User: The target is acyl carrier protein from Phyllobacteriaceae.

Target sequence: MDPDTARQQIRDKITALAESLGNKADGLGDDDFIPQLDILDSAATMELIMWLEQTYGISIPDDDLTIENFGTINLIAGYVTKNG

Starting nanobody sequence: QVQLQESGGGLVQAGGSLRLSCAASGSDTRSYLWTWYRQAPGKQREWVATMYPGGDTEYASSVEGRFTLSRDNAKNTVYLQMNSLKPEDTAVYYCNLRGLLDRYWGQGTQVTVSS

Predicted structure:
């Protein structure tokens, strides 16, 4: 998977999840820490994780659910392309 | 789960210094965003500074150049060194840890800067 394509897909999904909660993800940079922005709640974050598993054909262990692995668009894209 | 212990607050004269500590038990300091907030009486809580998992720091413009975050990974502790204190820095200072799915607040430590 092309990393630029993965980043765009992930951005689009985060934007959709944020908008369903009444939040805006306008201007979200690839290195912005998503939890700091409070645009997703924990349920939406888990929906993102399950979407990542389905979309990239991976299984994400609970121990990997950390801000170091999934805190930014770049980190998420790196995780799913390295493990996919 | 994470437990937070804040310390280092007190009374200091304007121009003085204090060092606040936020000690966490039960987790790696790199697994969280470490943020200091403050709240003066009758005001909304204000963001002060954040330490990111990689060690980078960011400061509110009102404190930049005067306040410095540092970290001791062996003690799971983040420090806020507050220099050149002003009366407007008077507030209860709160430590907050934000993970991917969880968030923890400290009880707060009072900082009072007399003129």
């Amino acid at each position: 998977m092309d990393p630029d394509t993965a980043r765009q897909q992930i951005r689009d999904k985060i934007t959709a999840l944020a908008e369903s909660l009444g939040n805006k993800a306008d201007g979200l940079g690839d290195d912005d820490f998503i939890p700091q922005l409070d645009i997703l709640d924990s349920a939406a974050t888990m929906e993102l994780i399950m979407w990542l598993e389905q979309t990239y054909g991976i299984s994400i262990p609970d121990d990997d659910l950390t801000i170091e692995n999934f805190g930014t668009i770049n980190l998420i894209a790196g995780y799913v392309t390295k493990n996919g | 789960q994470v437990q937070l212990q804040e310390s280092g607050g007190g009374l200091v004269q304007a121009g003085g210094s204090l060092r606040l500590s936020c000690a966490a038990s039960g987790s790696d300091t790199r697994s969280y965003l470490w943020t200091w907030y403050r709240q003066a009486p009758g005001k909304q809580r204000e963001w002060v500074a954040t330490m990111y998992p990689g060690g980078d720091t960011e400061y509110a413009s009102s404190v930049e150049g005067r306040f410095t975050l540092s970290r001791d990974n062996a003690k799971n502790t983040v420090y806020l060194q507050m220099n050149s204190l002003k009366p407007e820095d008077t507030a209860v200072y709160y430590c907050n840890l934000r993970g991917l799915l969880d968030r923890y607040w400290g009880q707060g430590t009072q900082v009072t800067v007399s003129s």

Model: All the structures and binding effects discussed here are computed predictions, which only experiments could confirm.

User: The first candidate changes the binder's aspartate 56 to arginine, in CDR2. How does it fare?

Model: It ranks worse than the starting design, which remains the running best. Asp56 has no steady contact with the target, and the arginine variant cannot be placed reliably, so the contacts do not explain the cost of this charge reversal.

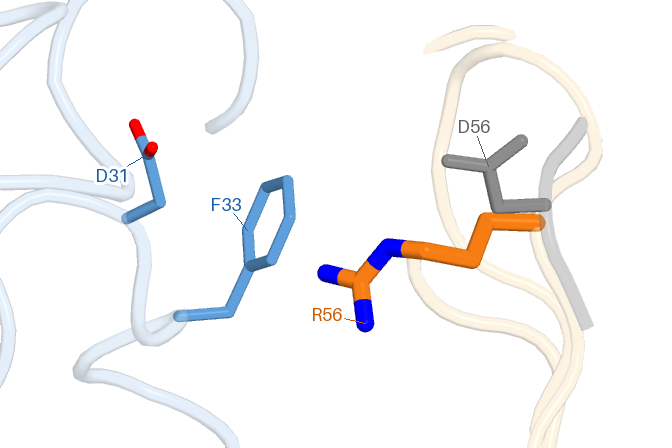
Aspartate 56 to arginine, with the old side chain in gray, the new one in orange, and target residues Asp31 and Phe33 in blue. These views use one predicted model apiece and draw its polar contacts as dashes; the discussion ignores those that don't recur across predictions.

User: What about leucine 100 to asparagine, in CDR3?

Model: Predicted affinity decreases sharply, so leucine stays. Leu100 nestles against the target's Thr45, Leu65, Thr66 and Phe70, whereas the variant has no dependable binding arrangement. Asparagine is similar in size but polar, and this largely nonpolar patch probably offers its amide little in exchange for leaving water.

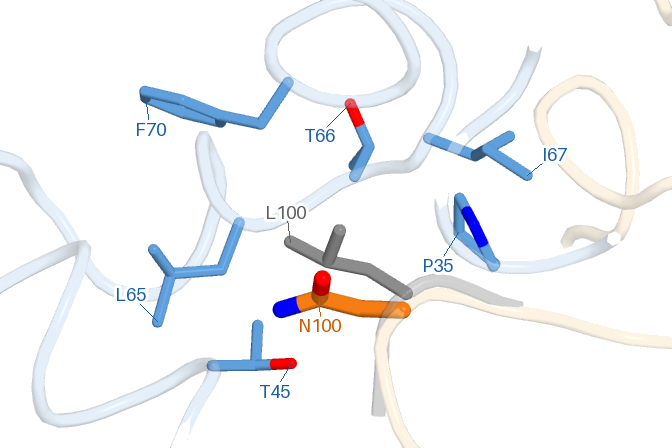
Leucine 100 to asparagine, overlaid on the earlier design's pose, with target Pro35, Thr45, Leu65, Thr66, Ile67 and Phe70.

User: Suppose we change serine 31 to glycine, proline 53 to alanine and glycine 99 to valine, one in each CDR?

Model: This candidate is expected to be a much weaker binder and is dropped. Originally, Pro53 rests on target Phe33, while Ser31 and Gly99 only graze target Ile67 and Pro35, respectively. The variant's placement is uncertain. All three changes alter backbone flexibility and may reshape the loops, but none can be blamed individually.

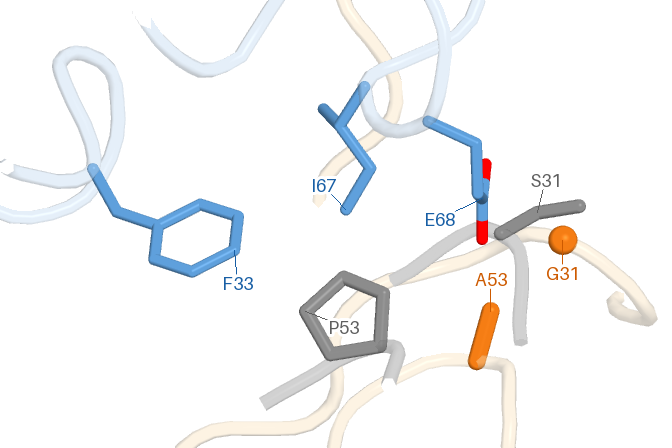
Proline 53 to alanine and serine 31 to glycine, with target Phe33, Ile67 and Glu68.

User: How does leucine 33 to threonine do, in CDR1?

Model: It is predicted to diminish binding and is not kept. The binder's Leu33 lies against target Phe33, Gln36 and Ile67, and no clear pose emerges with threonine. A shorter, more polar side chain may cover that surface less well.

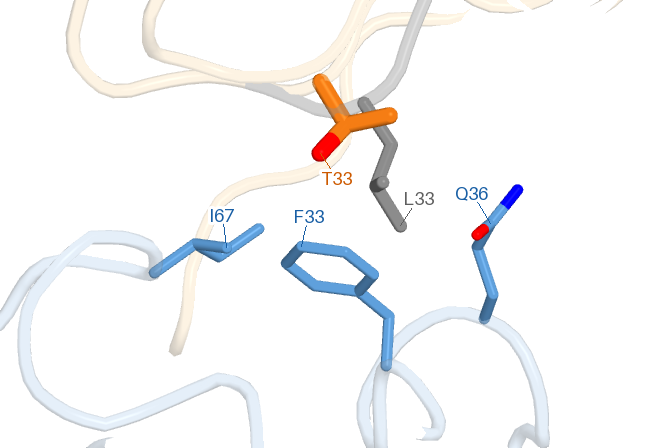
Leucine 33 to threonine, with target Phe33, Gln36 and Ile67.

User: And leucine 101 to lysine, in CDR3?

Model: That is predicted to destabilize the complex severely, leaving the starting design as the running best. Leu101 meets a helical stretch of the target at Ser42, Thr45 and Met46. The lysine variant cannot be positioned with confidence, but partly burying a charge against these uncharged residues would plausibly be costly.

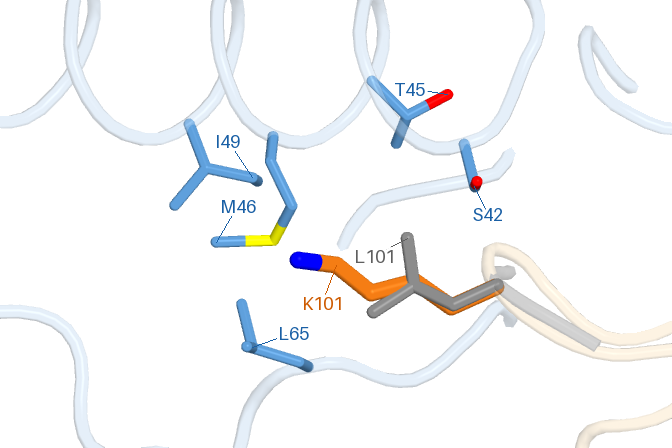
Leucine 101 to lysine, overlaid on the earlier design's pose, with target Ser42, Thr45, Met46, Ile49 and Leu65.

User: What happens on changing arginine 98 to valine, also in CDR3?

Model: Predicted affinity increases, and this becomes the running best. Arg98 touches target Pro35 and forms a salt bridge with target Asp38; valine keeps only the proline contact. Elsewhere, binder Arg103 gains a hydrogen bond to the backbone of Pro35, while binder Tyr52 loses its hydrogen bond and packing with target Gln36. A smaller, uncharged residue may sit more comfortably beside the proline, especially as Arg103 already pairs with Asp38.

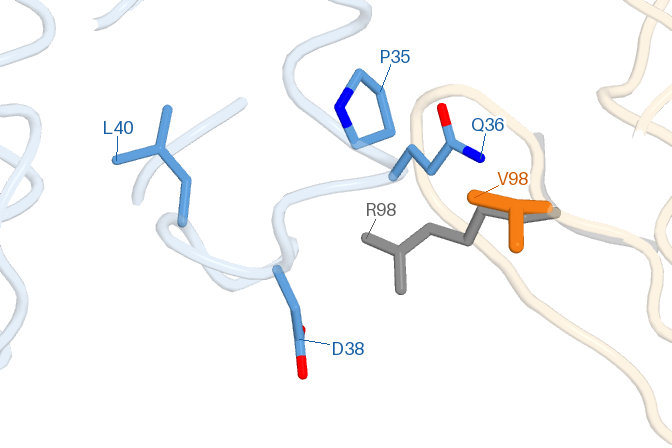
Arginine 98 to valine, with target Pro35, Gln36, Asp38 and Leu40.

User: From there, what about valine 98 to glutamine together with arginine 103 to glycine?

Model: The candidate ranks about the same, so the running best keeps Val98 and Arg103. Glutamine still leans on target Pro35. Glycine, further along CDR3, gives up both the hydrogen bond to that proline's backbone and the salt bridge with target Asp38. Those links may be worth little overall, although the two changes could offset each other.

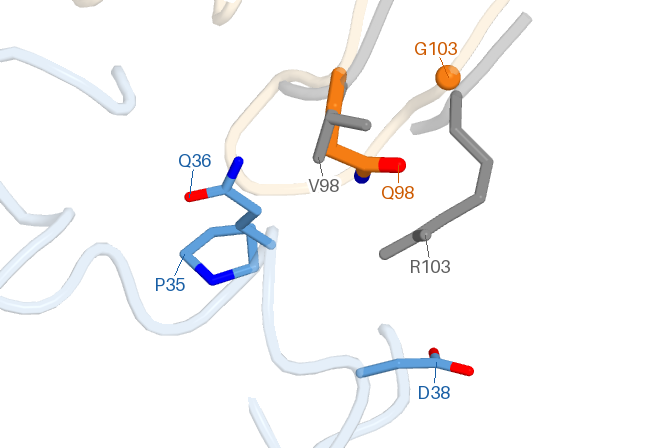
Valine 98 to glutamine and arginine 103 to glycine, with target Pro35, Gln36 and Asp38.

User: How about leucine 33 to glutamate with leucine 100 to isoleucine?

Model: The pair is predicted to diminish binding greatly, and both leucines stay. Leu33 normally covers target Phe33, Gln36 and Ile67, and Leu100 the patch around target Leu65 and Phe70. The variant yields no trustworthy pose. A charge beside nonpolar groups could be responsible, as could isoleucine's different branching, and this candidate cannot separate them.

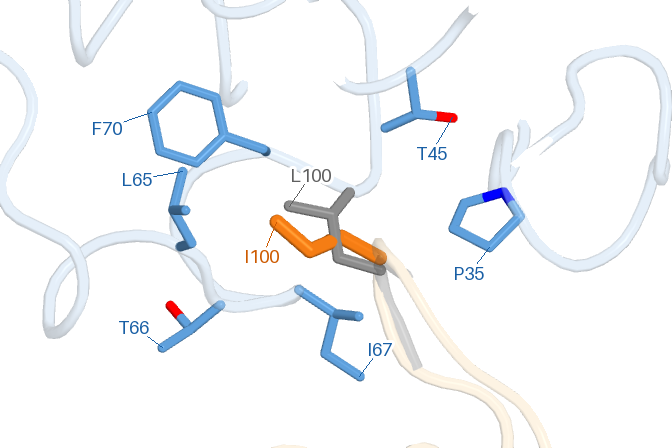
Leucine 100 to isoleucine, with target Pro35, Thr45, Leu65, Thr66, Ile67 and Phe70.

User: What does serine 31 to histidine do, in CDR1?

Model: It is predicted to boost binding, and His31 joins Val98 in the running best. Serine only brushes target Ile67, whereas histidine lies against target Thr66 and Glu68 and hydrogen-bonds to the glutamate. Binder Thr35 also gains a hydrogen bond to target Gln36, while binder Pro53 loses its packing with target Phe33. The likely benefit is a side chain long enough to reach a polar partner.

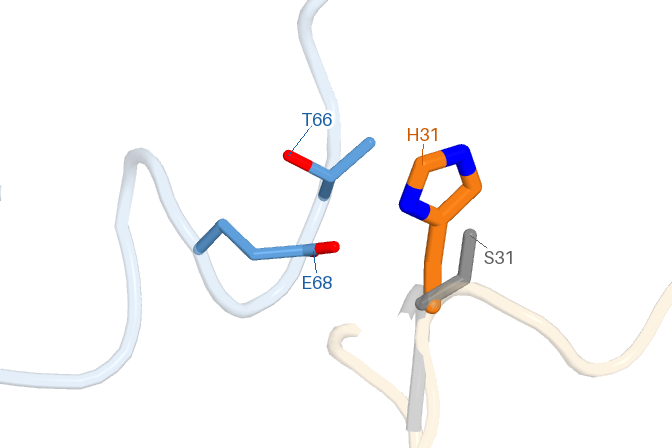
Serine 31 to histidine, with target Thr66 and Glu68.

User: What about leucine 101 to tyrosine?

Model: This ranks far worse than the running best and is set aside. Leu101 now contacts target Thr45 and Met46, and with tyrosine the prediction settles on no reliable arrangement. The ring's shape or its polar hydroxyl might be at fault, but this candidate alone cannot say which.

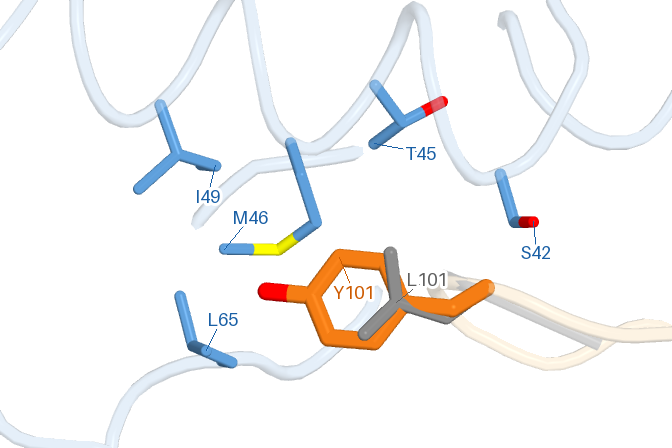
Leucine 101 to tyrosine, overlaid on the earlier design's pose, with target Ser42, Thr45, Met46, Ile49 and Leu65.

User: And valine 98 to asparagine?

Model: Predicted affinity is essentially unchanged, and valine stays. Asparagine sits against target Pro35, as valine does. Since a polar residue serves about equally well, the earlier gain here probably comes from removing arginine's length or charge more than from adding a hydrophobic group.

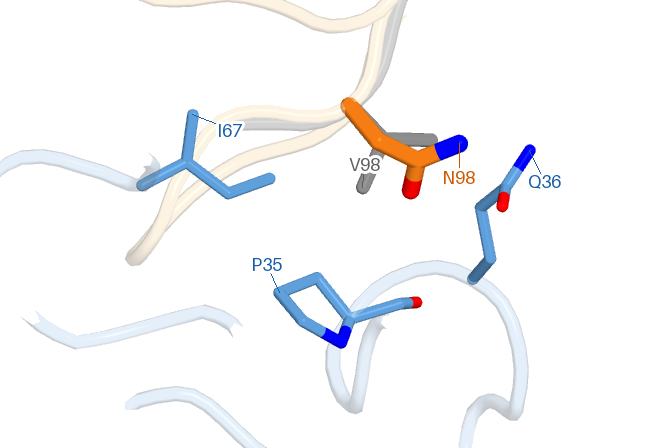
Valine 98 to asparagine, with target Pro35, Gln36 and Ile67.

User: How does leucine 33 to phenylalanine compare?

Model: It is expected to be a weaker binder, so Leu33 is retained. The new ring touches the same target residues, Phe33, Gln36 and Ile67. Binder Pro53 picks up target Ile67, but the hydrogen bond between binder Thr35 and target Gln36 disappears. The extra bulk may nudge the interface out of position, and with threonine also ranking worse, this site seems to prefer a medium-sized nonpolar residue.

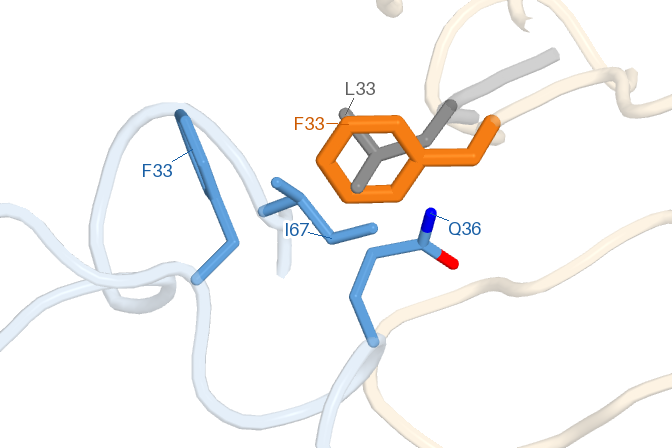
Leucine 33 to phenylalanine on the binder, with the target's Phe33, Gln36 and Ile67.

User: What if threonine 50 to leucine is combined with aspartate 56 to arginine, both in CDR2?

Model: Predicted affinity decreases, and the running best stands. Position 50 only skims target Gln36 with either side chain, and position 56 has no lasting target contact before or after, so the contacts offer no explanation. Arg56 ranks worse on its own in the starting design, making it the likelier cause.

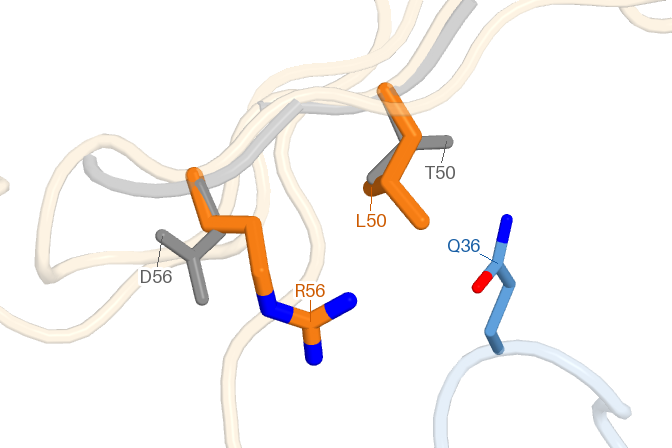
Threonine 50 to leucine and aspartate 56 to arginine, with target Gln36.

User: Consider histidine 31 to asparagine, valine 98 to leucine and arginine 103 to serine. What results?

Model: The candidate ranks about level with the running best and is not adopted. Asn31 keeps target Thr66 but loses Glu68, and Ser103 gives up arginine's links to target Pro35 and Asp38. Binder Thr35 also loses its hydrogen bond to target Gln36. In return, Leu98 reaches Gln36 as well as Pro35, binder Pro53 regains target Phe33, and binder Leu101 regains target Ser42. The added packing may balance the lost polar contacts.

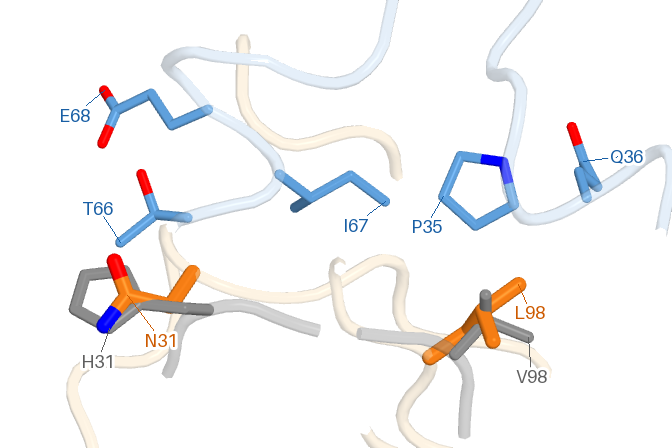
Histidine 31 to asparagine and valine 98 to leucine, with target Pro35, Gln36, Thr66, Ile67 and Glu68.

User: What about leucine 100 to tyrosine?

Model: It is predicted to destabilize the complex greatly, so Leu100 stays. Tyrosine retains leucine's contacts with target Thr45, Leu65, Thr66 and Phe70 and adds Pro35 and Ile49. However, binder Leu33 comes away from target Phe33, and binder Thr35 loses its hydrogen bond to target Gln36. A large ring with a polar tip may fit poorly here and displace its neighbors, even while touching more of the target.

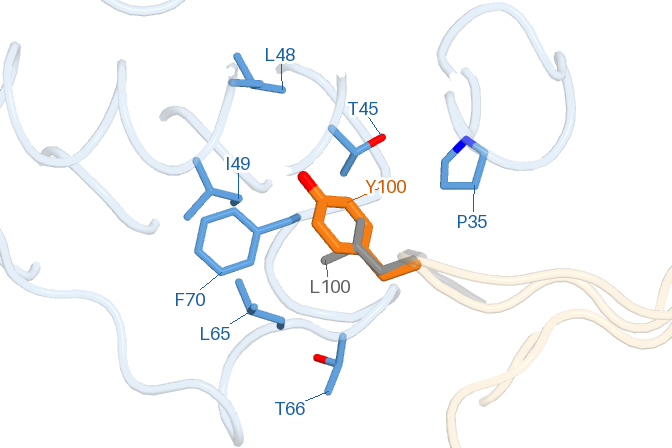
Leucine 100 to tyrosine, with target Pro35, Thr45, Leu48, Ile49, Leu65, Thr66 and Phe70.

User: How does arginine 103 to aspartate turn out?

Model: Predicted affinity holds about steady, and the running best keeps arginine. Arg103 hydrogen-bonds to the backbone of target Pro35 and lies against target Asp38 in a salt bridge, while aspartate makes no persistent contact. That even a charge reversal is tolerated suggests these interactions add little, perhaps because water competes for them.

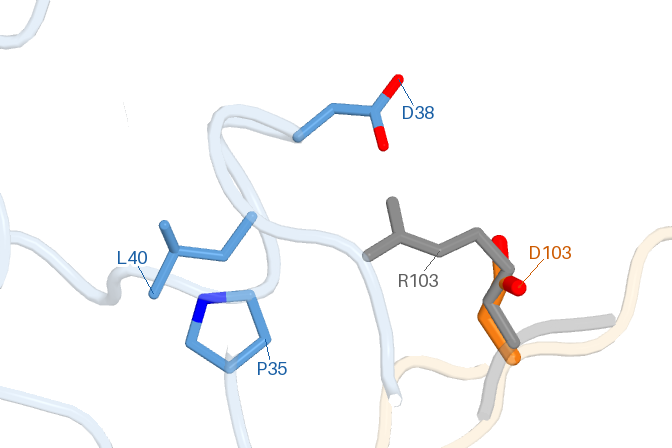
Arginine 103 to aspartate, with target Pro35, Asp38 and Leu40.

User: And arginine 30 to lysine, in CDR1, with leucine 101 to phenylalanine?

Model: This is expected to be a stronger binder, and both changes enter the running best. Position 30 merely grazes target Glu68 either way. Phe101 keeps leucine's contacts with target Thr45 and Met46 and extends to Ser42 and Leu65, while binder Leu100 gains target Ile67. Broader nonpolar packing is a plausible reason, though neither change is tested alone.

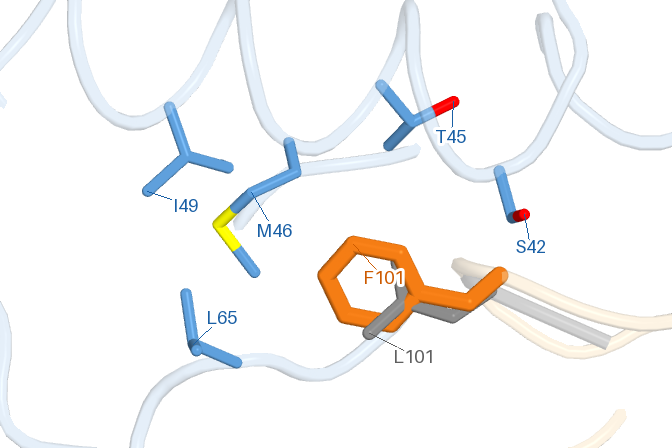
Leucine 101 to phenylalanine, with target Ser42, Thr45, Met46, Ile49 and Leu65.

User: What comes of proline 53 to methionine with phenylalanine 101 to tyrosine?

Model: Predicted affinity decreases steeply, and neither is kept. Pro53 at this stage touches target Glu68, and methionine adds target Phe33 and Ile67. Tyr101 holds target Ser42, Thr45 and Met46 but loses Leu65. Binder Thr50 now lies against target Gln36 and replaces binder Thr35 as its hydrogen-bond partner. Losing proline's rigidity may matter, but both candidates with Tyr101 fare very poorly, which suggests that its hydroxyl is unwelcome.

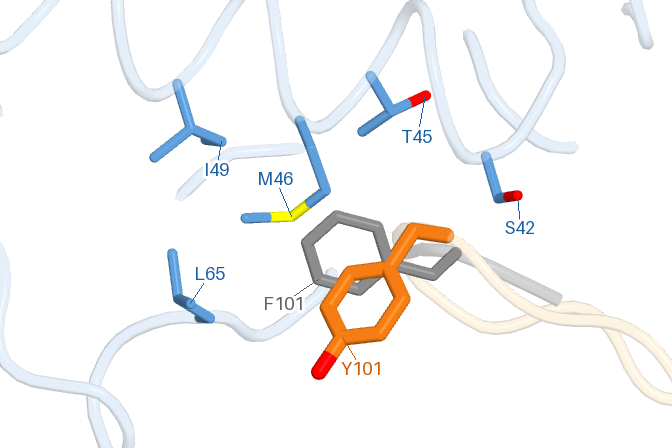
Phenylalanine 101 to tyrosine, with target Ser42, Thr45, Met46, Ile49 and Leu65.

User: How about aspartate 28 to serine in CDR1, with threonine 50 to leucine and tyrosine 52 to serine in CDR2?

Model: Together they are predicted to stabilize the complex, giving a new running best. Position 50 goes from skimming target Gln36 to resting on target Phe33, which Ser52 now only brushes in place of tyrosine's fuller contact. Position 28 has no steady contact in either form. The binder's framework Tyr37 gains a hydrogen bond to the backbone of Gln36 as binder Thr35 loses its bond to that residue, and target Ile67 trades binder Leu100 for Pro53. Shrinking residue 52 may let Leu50 reach the target's ring, but the credit belongs to the combination.

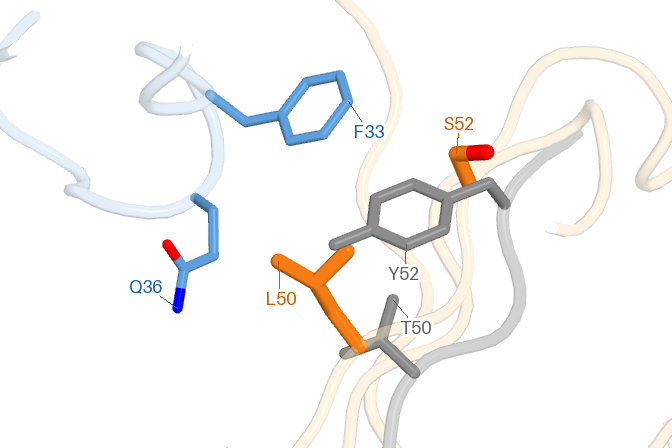
Threonine 50 to leucine and tyrosine 52 to serine, with target Phe33 and Gln36.

User: Which design is best overall?

Model: That last candidate, which ranks far better than the start and has a confidently predicted interface. It carries Ser28, Lys30, His31, Leu50, Ser52, Val98 and Phe101.

Final sequence: QVQLQESGGGLVQAGGSLRLSCAASGSSTKHYLWTWYRQAPGKQREWVALMSPGGDTEYASSVEGRFTLSRDNAKNTVYLQMNSLKPEDTAVYYCNLVGLFDRYWGQGTQVTVSS

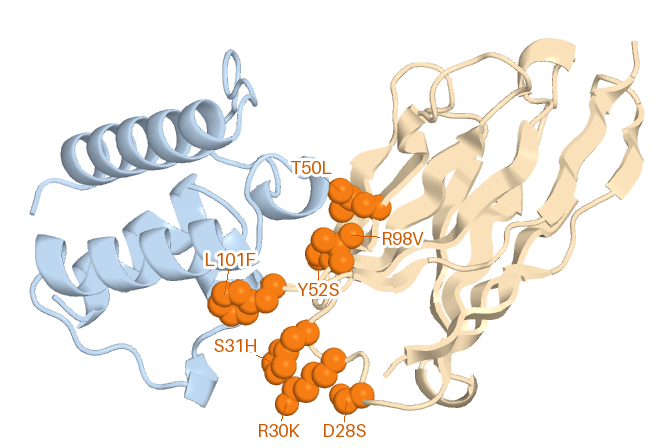
The final complex, with the target in pale blue, the binder in pale orange, and side chains that differ from the start as orange spheres.

User: So what does this target want from a binder?

Model: The predictions favor a nonpolar core of well-matched side chains. That means leucine at binder position 100 against target Thr45, Leu65, Thr66 and Phe70, leucine at 33 against target Phe33 and Ile67, and a hydrophobic residue at 101, apparently best as phenylalanine, against target Ser42, Thr45, Met46 and Leu65.

Around that core, they favor histidine at 31, hydrogen-bonded to target Glu68, and an uncharged residue at 98 beside target Pro35. Leu50 on target Phe33 is favored in combination with Ser52 and Ser28. Pro53 is worth retaining, although it is never changed alone. Position 103 is permissive despite its salt bridge.

They disfavor asparagine or tyrosine at 100, lysine or tyrosine at 101, polar or bulkier residues at 33, and arginine at 56 or 98. On this surface, predicted binding seems to depend more on how well the core fits than on salt bridges or extra contacts.